# Mutations in a nanobody against Immunity protein 35

The target was Immunity protein 35 from Gammaproteobacteria.

Target sequence: MIARHEAKEFVETEIANYPKPESDRYIILDEETIEKEWGWVFFYTSEKWHQTQELKYAVAGNAPLIVERSTGNIVVTGTAEPVENYIKEYECSQSKNA

Starting nanobody, numbered sequentially along the chain: QVQLVESGGGLVQAGGSLRLSCAASGFIDGFIINGWYRQAPGKQRELVAAIDNDGRIDYADFVKGRFTISRGNAKNTVYLQMNSLSVEDTAVYYCATLKIEPPRGYLLDYWGQGTQVTVSS

Folding the sequences together gives this model.
């Protein structure tokens, strides 16, 4: 079992390795984090996009990341649908695997 | 949902021009950004040009005035006019639609299959 701040650190480490333009970085949108009994859903975006809203910084493919409370494992969701759909898929997969 | 289909790619000599088209089918509500991205072998996908619902336009720095993004009158087609092409422009070009998803403000993204642009010397 891990704490929320540990889960956030795991995500920060993960996204730090993601490709990004020089002079930009990914940040976590803390106020958007969803907490569930099984873990968290973290949202991240470009710092430059967040600060400026300039179109050249618009991020594509920045799928929200699930962190499992019990293991600290990261599960990548998607950006083709509202996040609630990916959460439902995750929850269904957990009950089938139980 | 939205399907995007690119066309207009091909082989062109350096210094030449191509016009890419992206046809959208389906419907997207809300604030939309349409963009062209490209990916060369072994490289990361990168933004080329973007245009939003308000007609604001941005280009990547490497474009240097050579490319122009535009929308068709019906707003279901997005174009990229590429002039003064060089070998470094060789890549698969992808059309994308990004939607800002309230209240969280993260971007949903929809992609075409890509169209190959090859610039020969």
């Amino acid at each position: 079992m891990i704490a929320r701040h540990e889960a956030k650190e795991f995500v920060e480490t993960e996204i730090a390795n993601y490709p990004k333009p020089e002079s930009d970085r990914y940040i976590i949108l803390d106020e958007e984090t969803i907490e569930k009994e099984w873990g968290w859903v973290f949202f991240y975006t470009s710092e430059k996009w967040h600060q400026t809203q300039e179109l050249k910084y618009a991020v594509a493919g920045n799928a929200p990341l699930i962190v499992e409370r019990s293991t600290g494992n990261i599960v990548v969701t998607g950006t083709a649908e509202p996040v609630e759909n990916y959460i439902k898929e995750y929850e269904c997969s957990q009950s089938k695997n139980a | 949902q939205v399907q995007l289909v690119e066309s207009g790619g091909g082989l062109v000599q350096a210094g030449g021009s191509l016009r890419l088209s992206c046809a959208a089918s389906g419907f997207i509500d809300g604030f939309i950004i349409n963009g062209w991205y490209r990916q060369a072998p072994g490289k990361q996908r990168e933004l080329v040009a973007a245009i939003d619902n308000d007609g604001r336009i941005d280009y990547a720095d490497f474009v240097k005035g050579r490319f122009t993004i535009s929308r068709g009158n019906a707003k279901n087609t997005v174009y990229l006019q590429m002039n003064s092409l060089s070998v470094e422009d060789t890549a698969v070009y992808y059309c994308a639609t990004l939607k800002i998803e309230p209240p969280r403000g993260y971007l949903l993204d929809y992609w075409g299959q890509g169209t190959q642009v090859t610039v020969s010397s």

All structures and binding effects described here were predicted by computation, and none was measured experimentally.

## 1. L107F

The CDR3 mutation L107F was predicted to strengthen binding. Leucine had rested against target W49, A58 and V59, and phenylalanine kept these contacts while adding a backbone hydrogen bond to target N62. Binder L98 also gained contact with target A58. The larger ring probably filled this hydrophobic patch more fully, and the mutant became the best design so far.

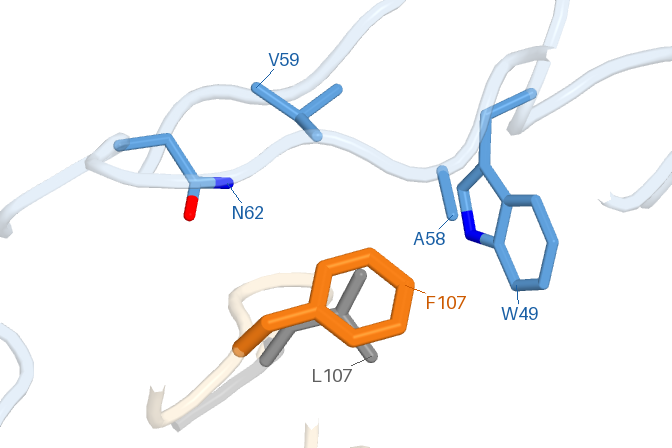
L107F with target W49, A58, V59 and N62, showing the old side chain in gray, the new one in orange and target residues in blue. The close-ups each come from a single predicted structure, whose polar contacts are dashed; the text counts only contacts that most of the models share.

## 2. F31Y

With F31Y in CDR1, predicted affinity stayed about the same. Phenylalanine had made no lasting contact with the target, and tyrosine only grazed target L55. Contacts of binder L98 with target A58 and binder Y106 with target V83 were lost without evident cost. The mutation was not kept.

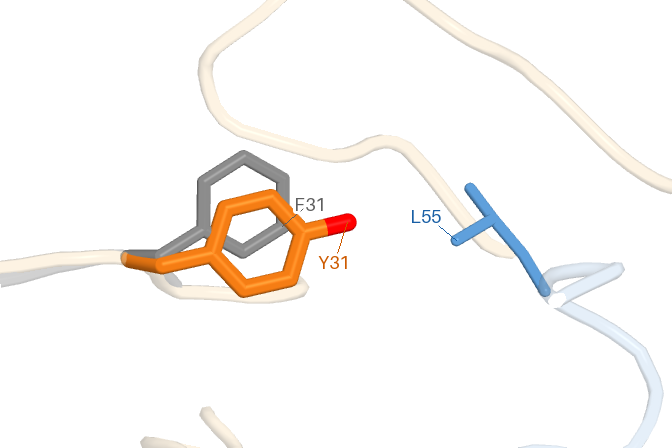
F31Y with target L55.

## 3. D58Y

D58Y in CDR2 left the modelled interaction essentially unchanged. Aspartate had hydrogen-bonded to the backbone of target L55 and K56, but sat near the like charge of target E54. Tyrosine still lay against L55 and K56, with neither the bonds nor the repulsion, so the two effects may have cancelled. Aspartate was retained.

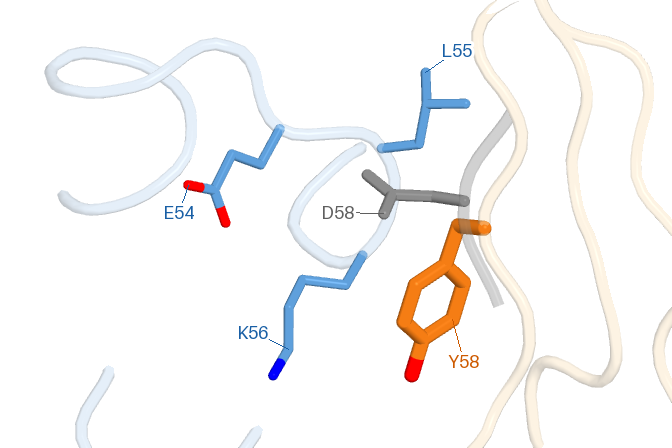
D58Y with target E54, L55 and K56.

## 4. I33Y and Y110F

Together, I33Y in CDR1 and Y110F in CDR3 were predicted to weaken binding greatly. Binder residue 33 kept its contact with target L55 and reached target A58, which binder L98 no longer touched. Binder residue 110 settled more fully against target A80. The bulky Y33 may have displaced L98, although the mutations were not tested separately. Both were discarded.

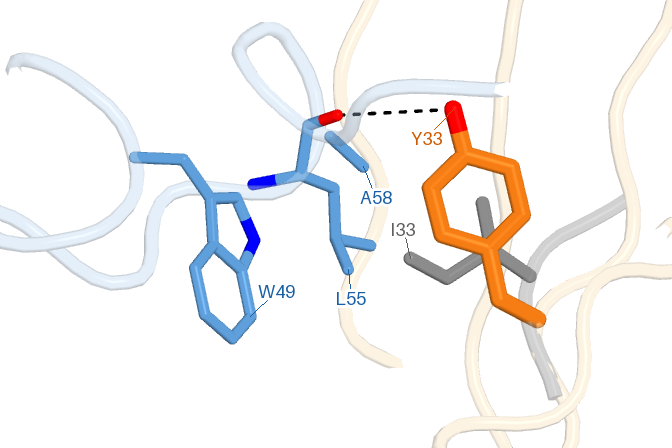
I33Y with target W49, L55 and A58.

## 5. L98E

After L98E in CDR3, predicted affinity fell sharply. Leucine had covered target A58 and A60, whereas glutamate reached only A60, and a backbone hydrogen bond from binder G105 to target T45 disappeared. Alanine side chains cannot compensate a charge for lost hydration, which probably made this a poor site for glutamate. Leucine stayed.

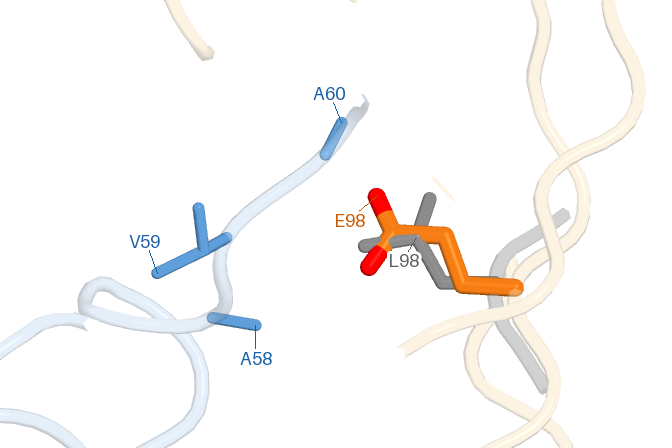
L98E with target A58, V59 and A60.

## 6. I100L, P103K and R104Y

The CDR3 mutations I100L, P103K and R104Y were jointly predicted to boost binding. Arginine had contacted target F43 and formed a salt bridge with target E84. Tyrosine gave up that bridge but lay across target I34, F43 and V83, a nonpolar surface suited to a ring.

Meanwhile, binder residue 100 lost contact with target W49, and binder residue 103 now only brushed target E32. The hydrogen bond from binder G105 to target T45 and the contact of binder L108 with target P82 also disappeared. Broader packing by Y104 was thus a plausible explanation, though not an isolated one. All three mutations were carried forward.

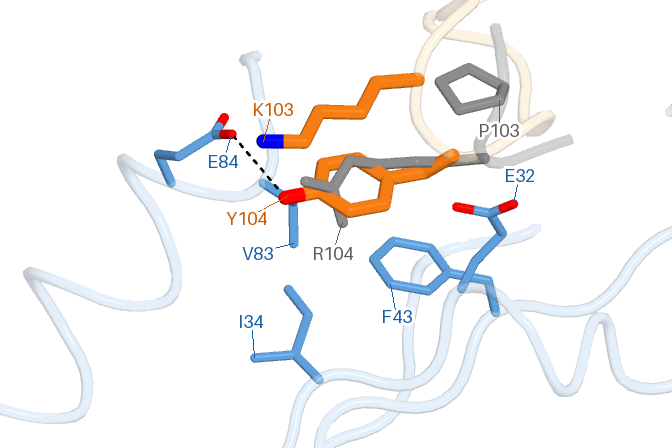
R104Y and P103K with target E32, I34, F43, V83 and E84.

## 7. F107K

F107K made the modelled interaction much weaker than in the best design so far. The ring's packing against target W49 and A58 gave way to glancing contacts, and binder L98 lost A58 as well. A new hydrogen bond from binder Y37 to the A58 backbone did not compensate. A flexible, charged side chain appeared ill suited to this patch, and the mutant was dropped.

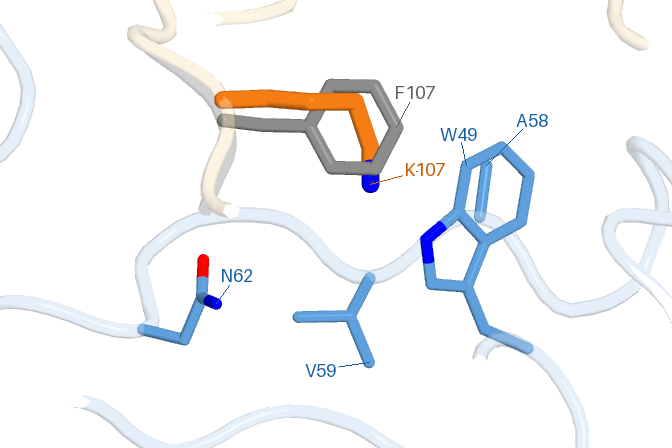
F107K with target W49, A58, V59 and N62.

## 8. N34D

The CDR1 mutation N34D had no appreciable effect on predicted affinity. Neither asparagine nor aspartate made steady contact with the target, so the added charge presumably had little to act on. It was not adopted.

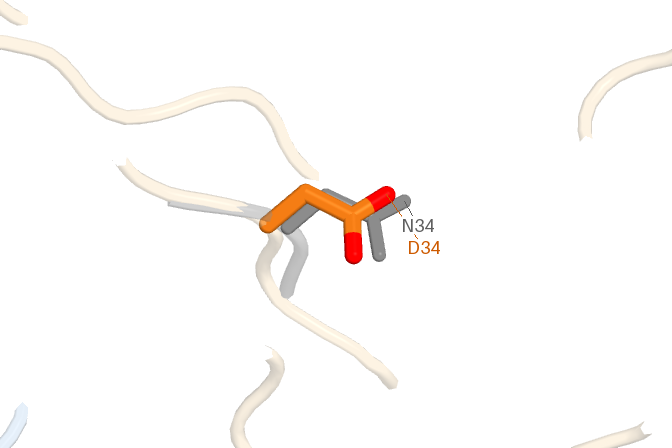
N34D, with no target residue near enough to be drawn.

## 9. I33M and Y104R

Combining I33M with the reversion Y104R was predicted to diminish binding. Methionine kept target L55 but exchanged target W49 for A58. Arginine regained the salt bridge with target E84 and touched E32, while losing I34 and V83. Binder L98 and D109 lost packing against target A58 and A60, respectively. These losses apparently outweighed new backbone hydrogen bonds from binder G105 and a contact between binder L100 and target W49. Neither mutation was kept.

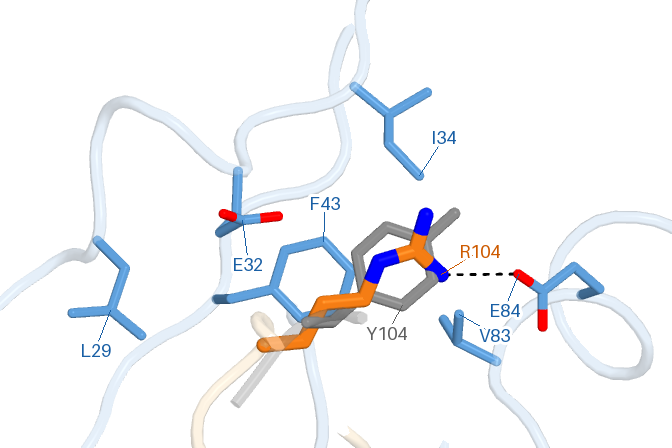
Y104R with target L29, E32, I34, F43, V83 and E84.

## 10. A50M, D58W and L108S

With A50M and D58W in CDR2 and L108S in CDR3, predicted affinity fell steeply. The enlarged CDR2 residues still met target L55, but the aspartate's hydrogen bonds to the target backbone were gone. Serine replaced leucine's packing against target T79 and E81 with a hydrogen bond to the T79 backbone. Binder framework residues Q44, L47 and W111 lost contact with target P19, K56 and A60, suggesting that the nanobody had shifted. The set was rejected.

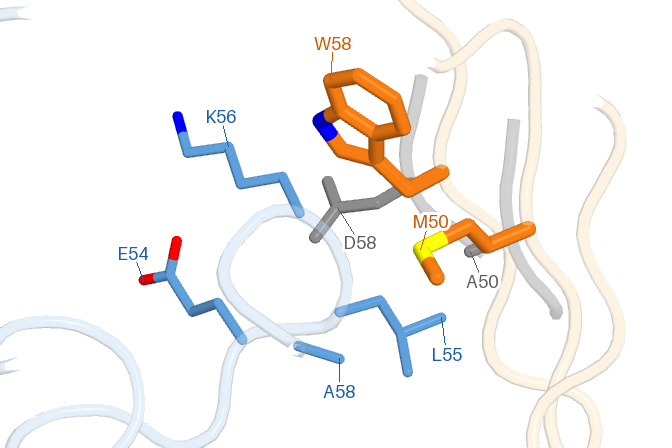
D58W and A50M with target E54, L55, K56 and A58.

## 11. L98M, Y104W and L108Y

The CDR3 mutant carrying L98M, Y104W and L108Y was predicted to bind far more weakly. Methionine lost target A58 and tryptophan lost target I34, although tyrosine added target P82. Fit may have mattered more than size on these surfaces, but the effect could not be assigned to one mutation. None was retained.

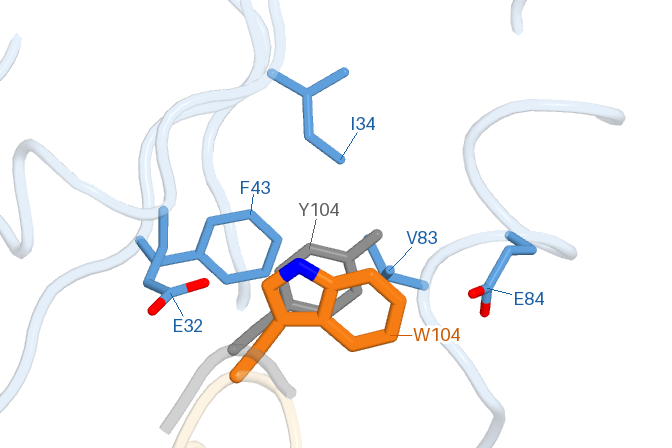
Y104W with target E32, I34, F43, V83 and E84.

## 12. F107A

F107A was predicted to diminish binding severely. Alanine did not reach target W49 or A58 and only skimmed V59, N62 and T79. Binder I33 and L98 also lost their respective contacts with W49 and A58, and gains elsewhere in CDR3 did not make up the difference. The ring seemed both to fill the patch and to support its neighbours, and it was kept.

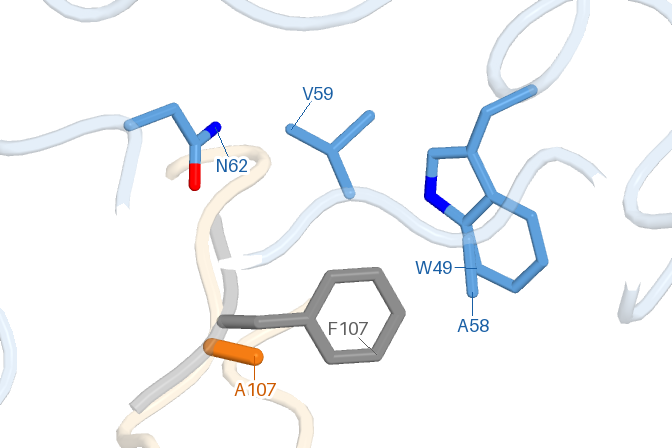
F107A with target W49, A58, V59 and N62.

## 13. F31H, D52P and L108I

When F31H, D52P and L108I were introduced, one in each CDR, the modelled interaction became far weaker. Previously, binder F31 had brushed target W49 and L55, binder D52 had rested on L55, and binder L108 had covered target T79 and E81. The mutant could not be placed reliably on the target, so its contacts offered no explanation. It was discarded.

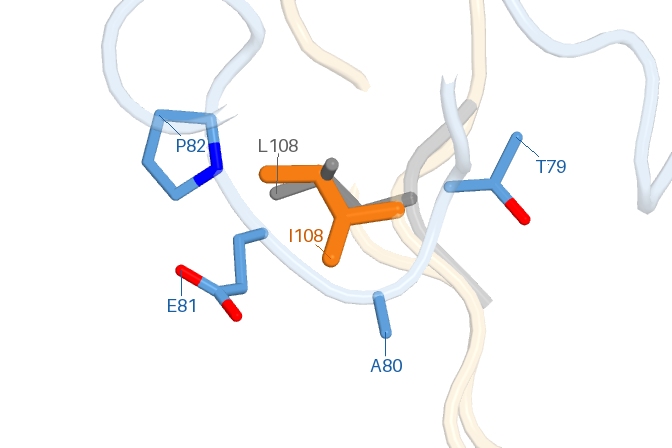
L108I with target T79, A80, E81 and P82.

## 14. F107R

F107R caused a large fall in predicted affinity and was not kept. No dependable binding geometry emerged, leaving the arginine's contacts unknown. The result nevertheless agreed with the lysine and alanine mutants in suggesting that target W49 and A58 favored a large, uncharged partner.

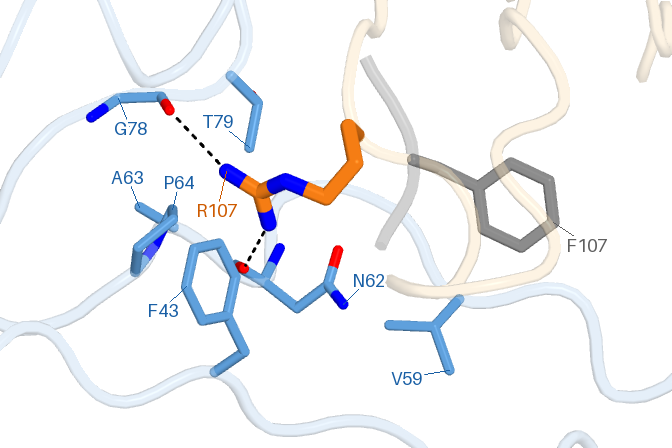
F107R with target F43, V59, N62, A63, P64, G78 and T79.

## 15. D52G and Y106D

D52G in CDR2 and Y106D in CDR3 together left predicted binding about level. Glycine kept only faint contact with target L55, and binder I33 lost target W49. Binder residue 106 exchanged packing against target F43 and P64, and a hydrogen bond to the V83 backbone, for a hydrogen bond to target N62. That bond and a new salt bridge between binder K103 and target E84 may have offset the losses. The pair was not adopted.

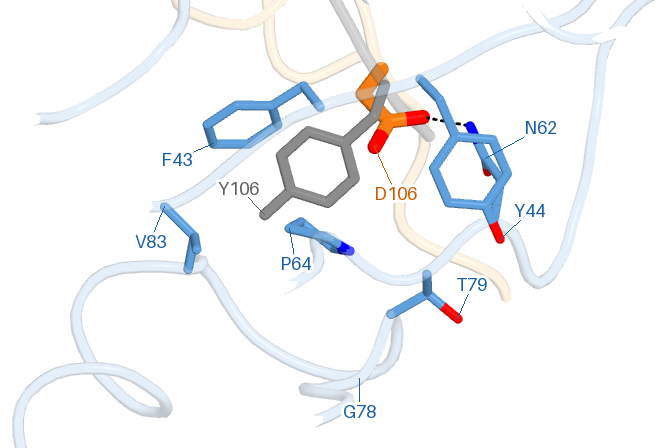
Y106D with target F43, Y44, N62, P64, G78, T79 and V83.

## 16. F31Y and P102E

With F31Y in CDR1 and P102E in CDR3, predicted affinity rose. The contacts did not explain the gain: binder residue 31 lightly touched target W49 and L55 before and after, and binder residue 102 had no steady partner in either form. F31Y alone had been neutral in an earlier design, which pointed tentatively to P102E or the combination. This mutant became the best design so far.

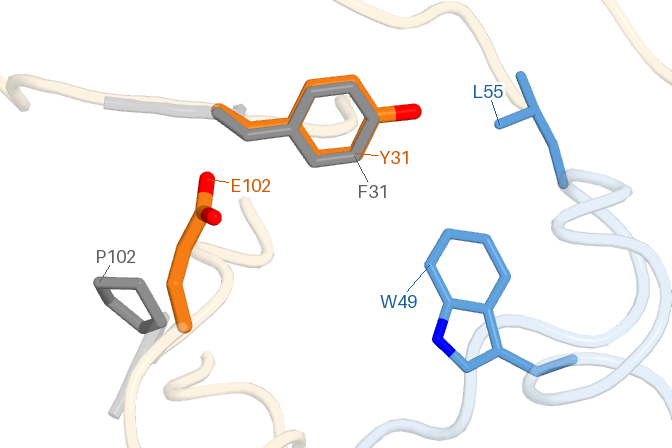
F31Y and P102E with target W49 and L55.

## 17. Y104R and L108Y

Pairing Y104R with L108Y was predicted to weaken binding. Arginine replaced tyrosine's hydrogen bond to target E84 with a salt bridge, but again lost target I34 and V83. Binder Y108 added target P82, while binder L98, Y106 and D109 lost packing against target A58, T79 and A60, respectively. As in mutant 9, reduced nonpolar coverage was a possible cause, though the second mutation clouded the comparison. Both were dropped.

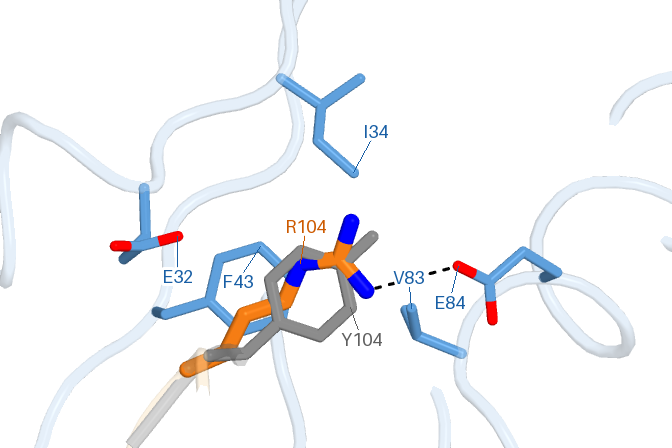
Y104R with target E32, I34, F43, V83 and E84.

## 18. E101D

E101D in CDR3 made little difference to the modelled interaction. It shortened the side chain while preserving its charge, and neither residue engaged the target consistently. Glutamate remained.

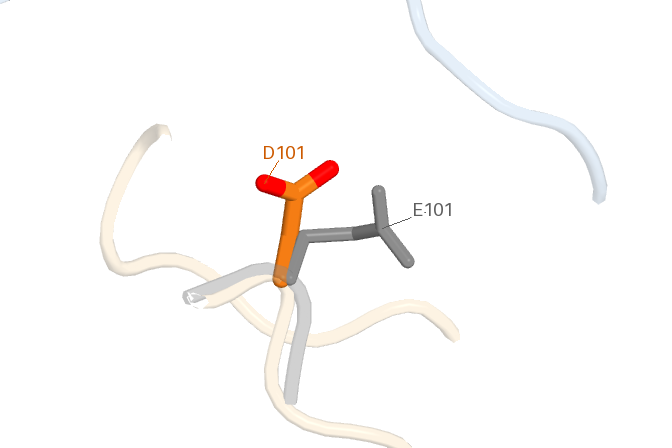
E101D, with no target residue close enough to show.

## 19. I32V

After I32V in CDR1, predicted affinity held roughly steady. Neither isoleucine nor the smaller valine had a persistent target contact, which probably explained the indifference. The mutation was not carried forward.

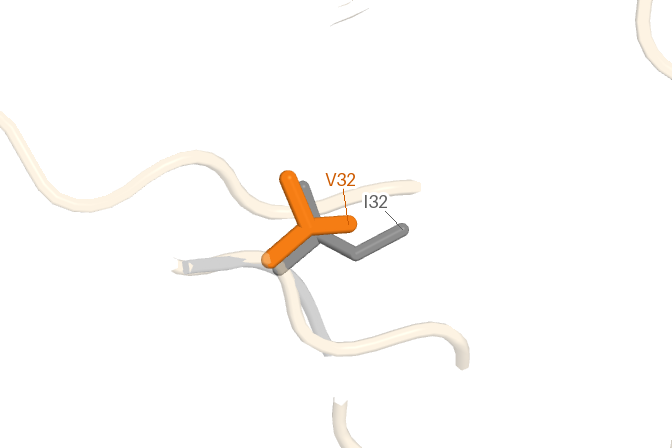
I32V, with no target residue within drawing range.

## The final design and what the target favored

The best design overall was mutant 16, which carried F31Y, I100L, P102E, P103K, R104Y and L107F. It was predicted to bind far more strongly than the starting nanobody, and its interface was modelled with confidence.

Final sequence: QVQLVESGGGLVQAGGSLRLSCAASGFIDGYIINGWYRQAPGKQRELVAAIDNDGRIDYADFVKGRFTISRGNAKNTVYLQMNSLSVEDTAVYYCATLKLEEKYGYFLDYWGQGTQVTVSS

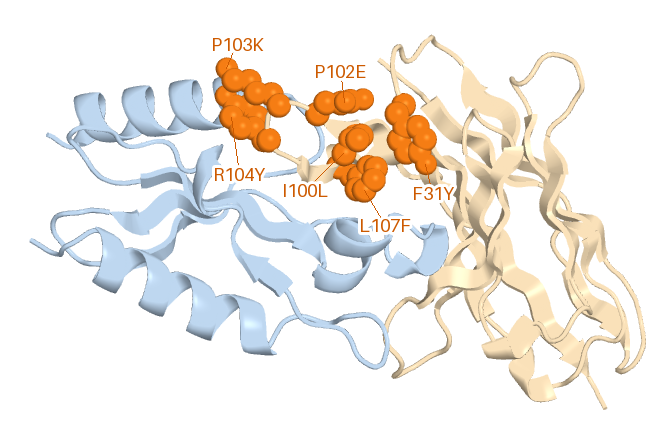
The final complex, with the target in pale blue, the binder in pale orange and side chains that differ from the start as orange spheres.

The predictions most clearly favored hydrophobic CDR3 side chains over target W49, A58 and A60: phenylalanine at binder position 107 and leucine at 98. They also leaned toward tyrosine at 104, spanning target I34, F43 and V83, although that position never changed alone.

Around this core, binder I33 met target W49 and L55, CDR2 lay against target L55 and K56, and binder L108 covered target T79 and E81. Binder D109 hydrogen-bonded to target G61 and T79, but its importance went untested. Binder positions 32, 34, 58 and 101 tolerated the single mutations tried, as did 52 and 106 in one paired change.

The predictions argued against a small or positively charged residue at 107 and against glutamate at 98. Less certainly, since the evidence came from combined mutations, they disfavored extra bulk at 33 or 50, replacing L108, and giving up the nonpolar contacts of Y104 for a salt bridge.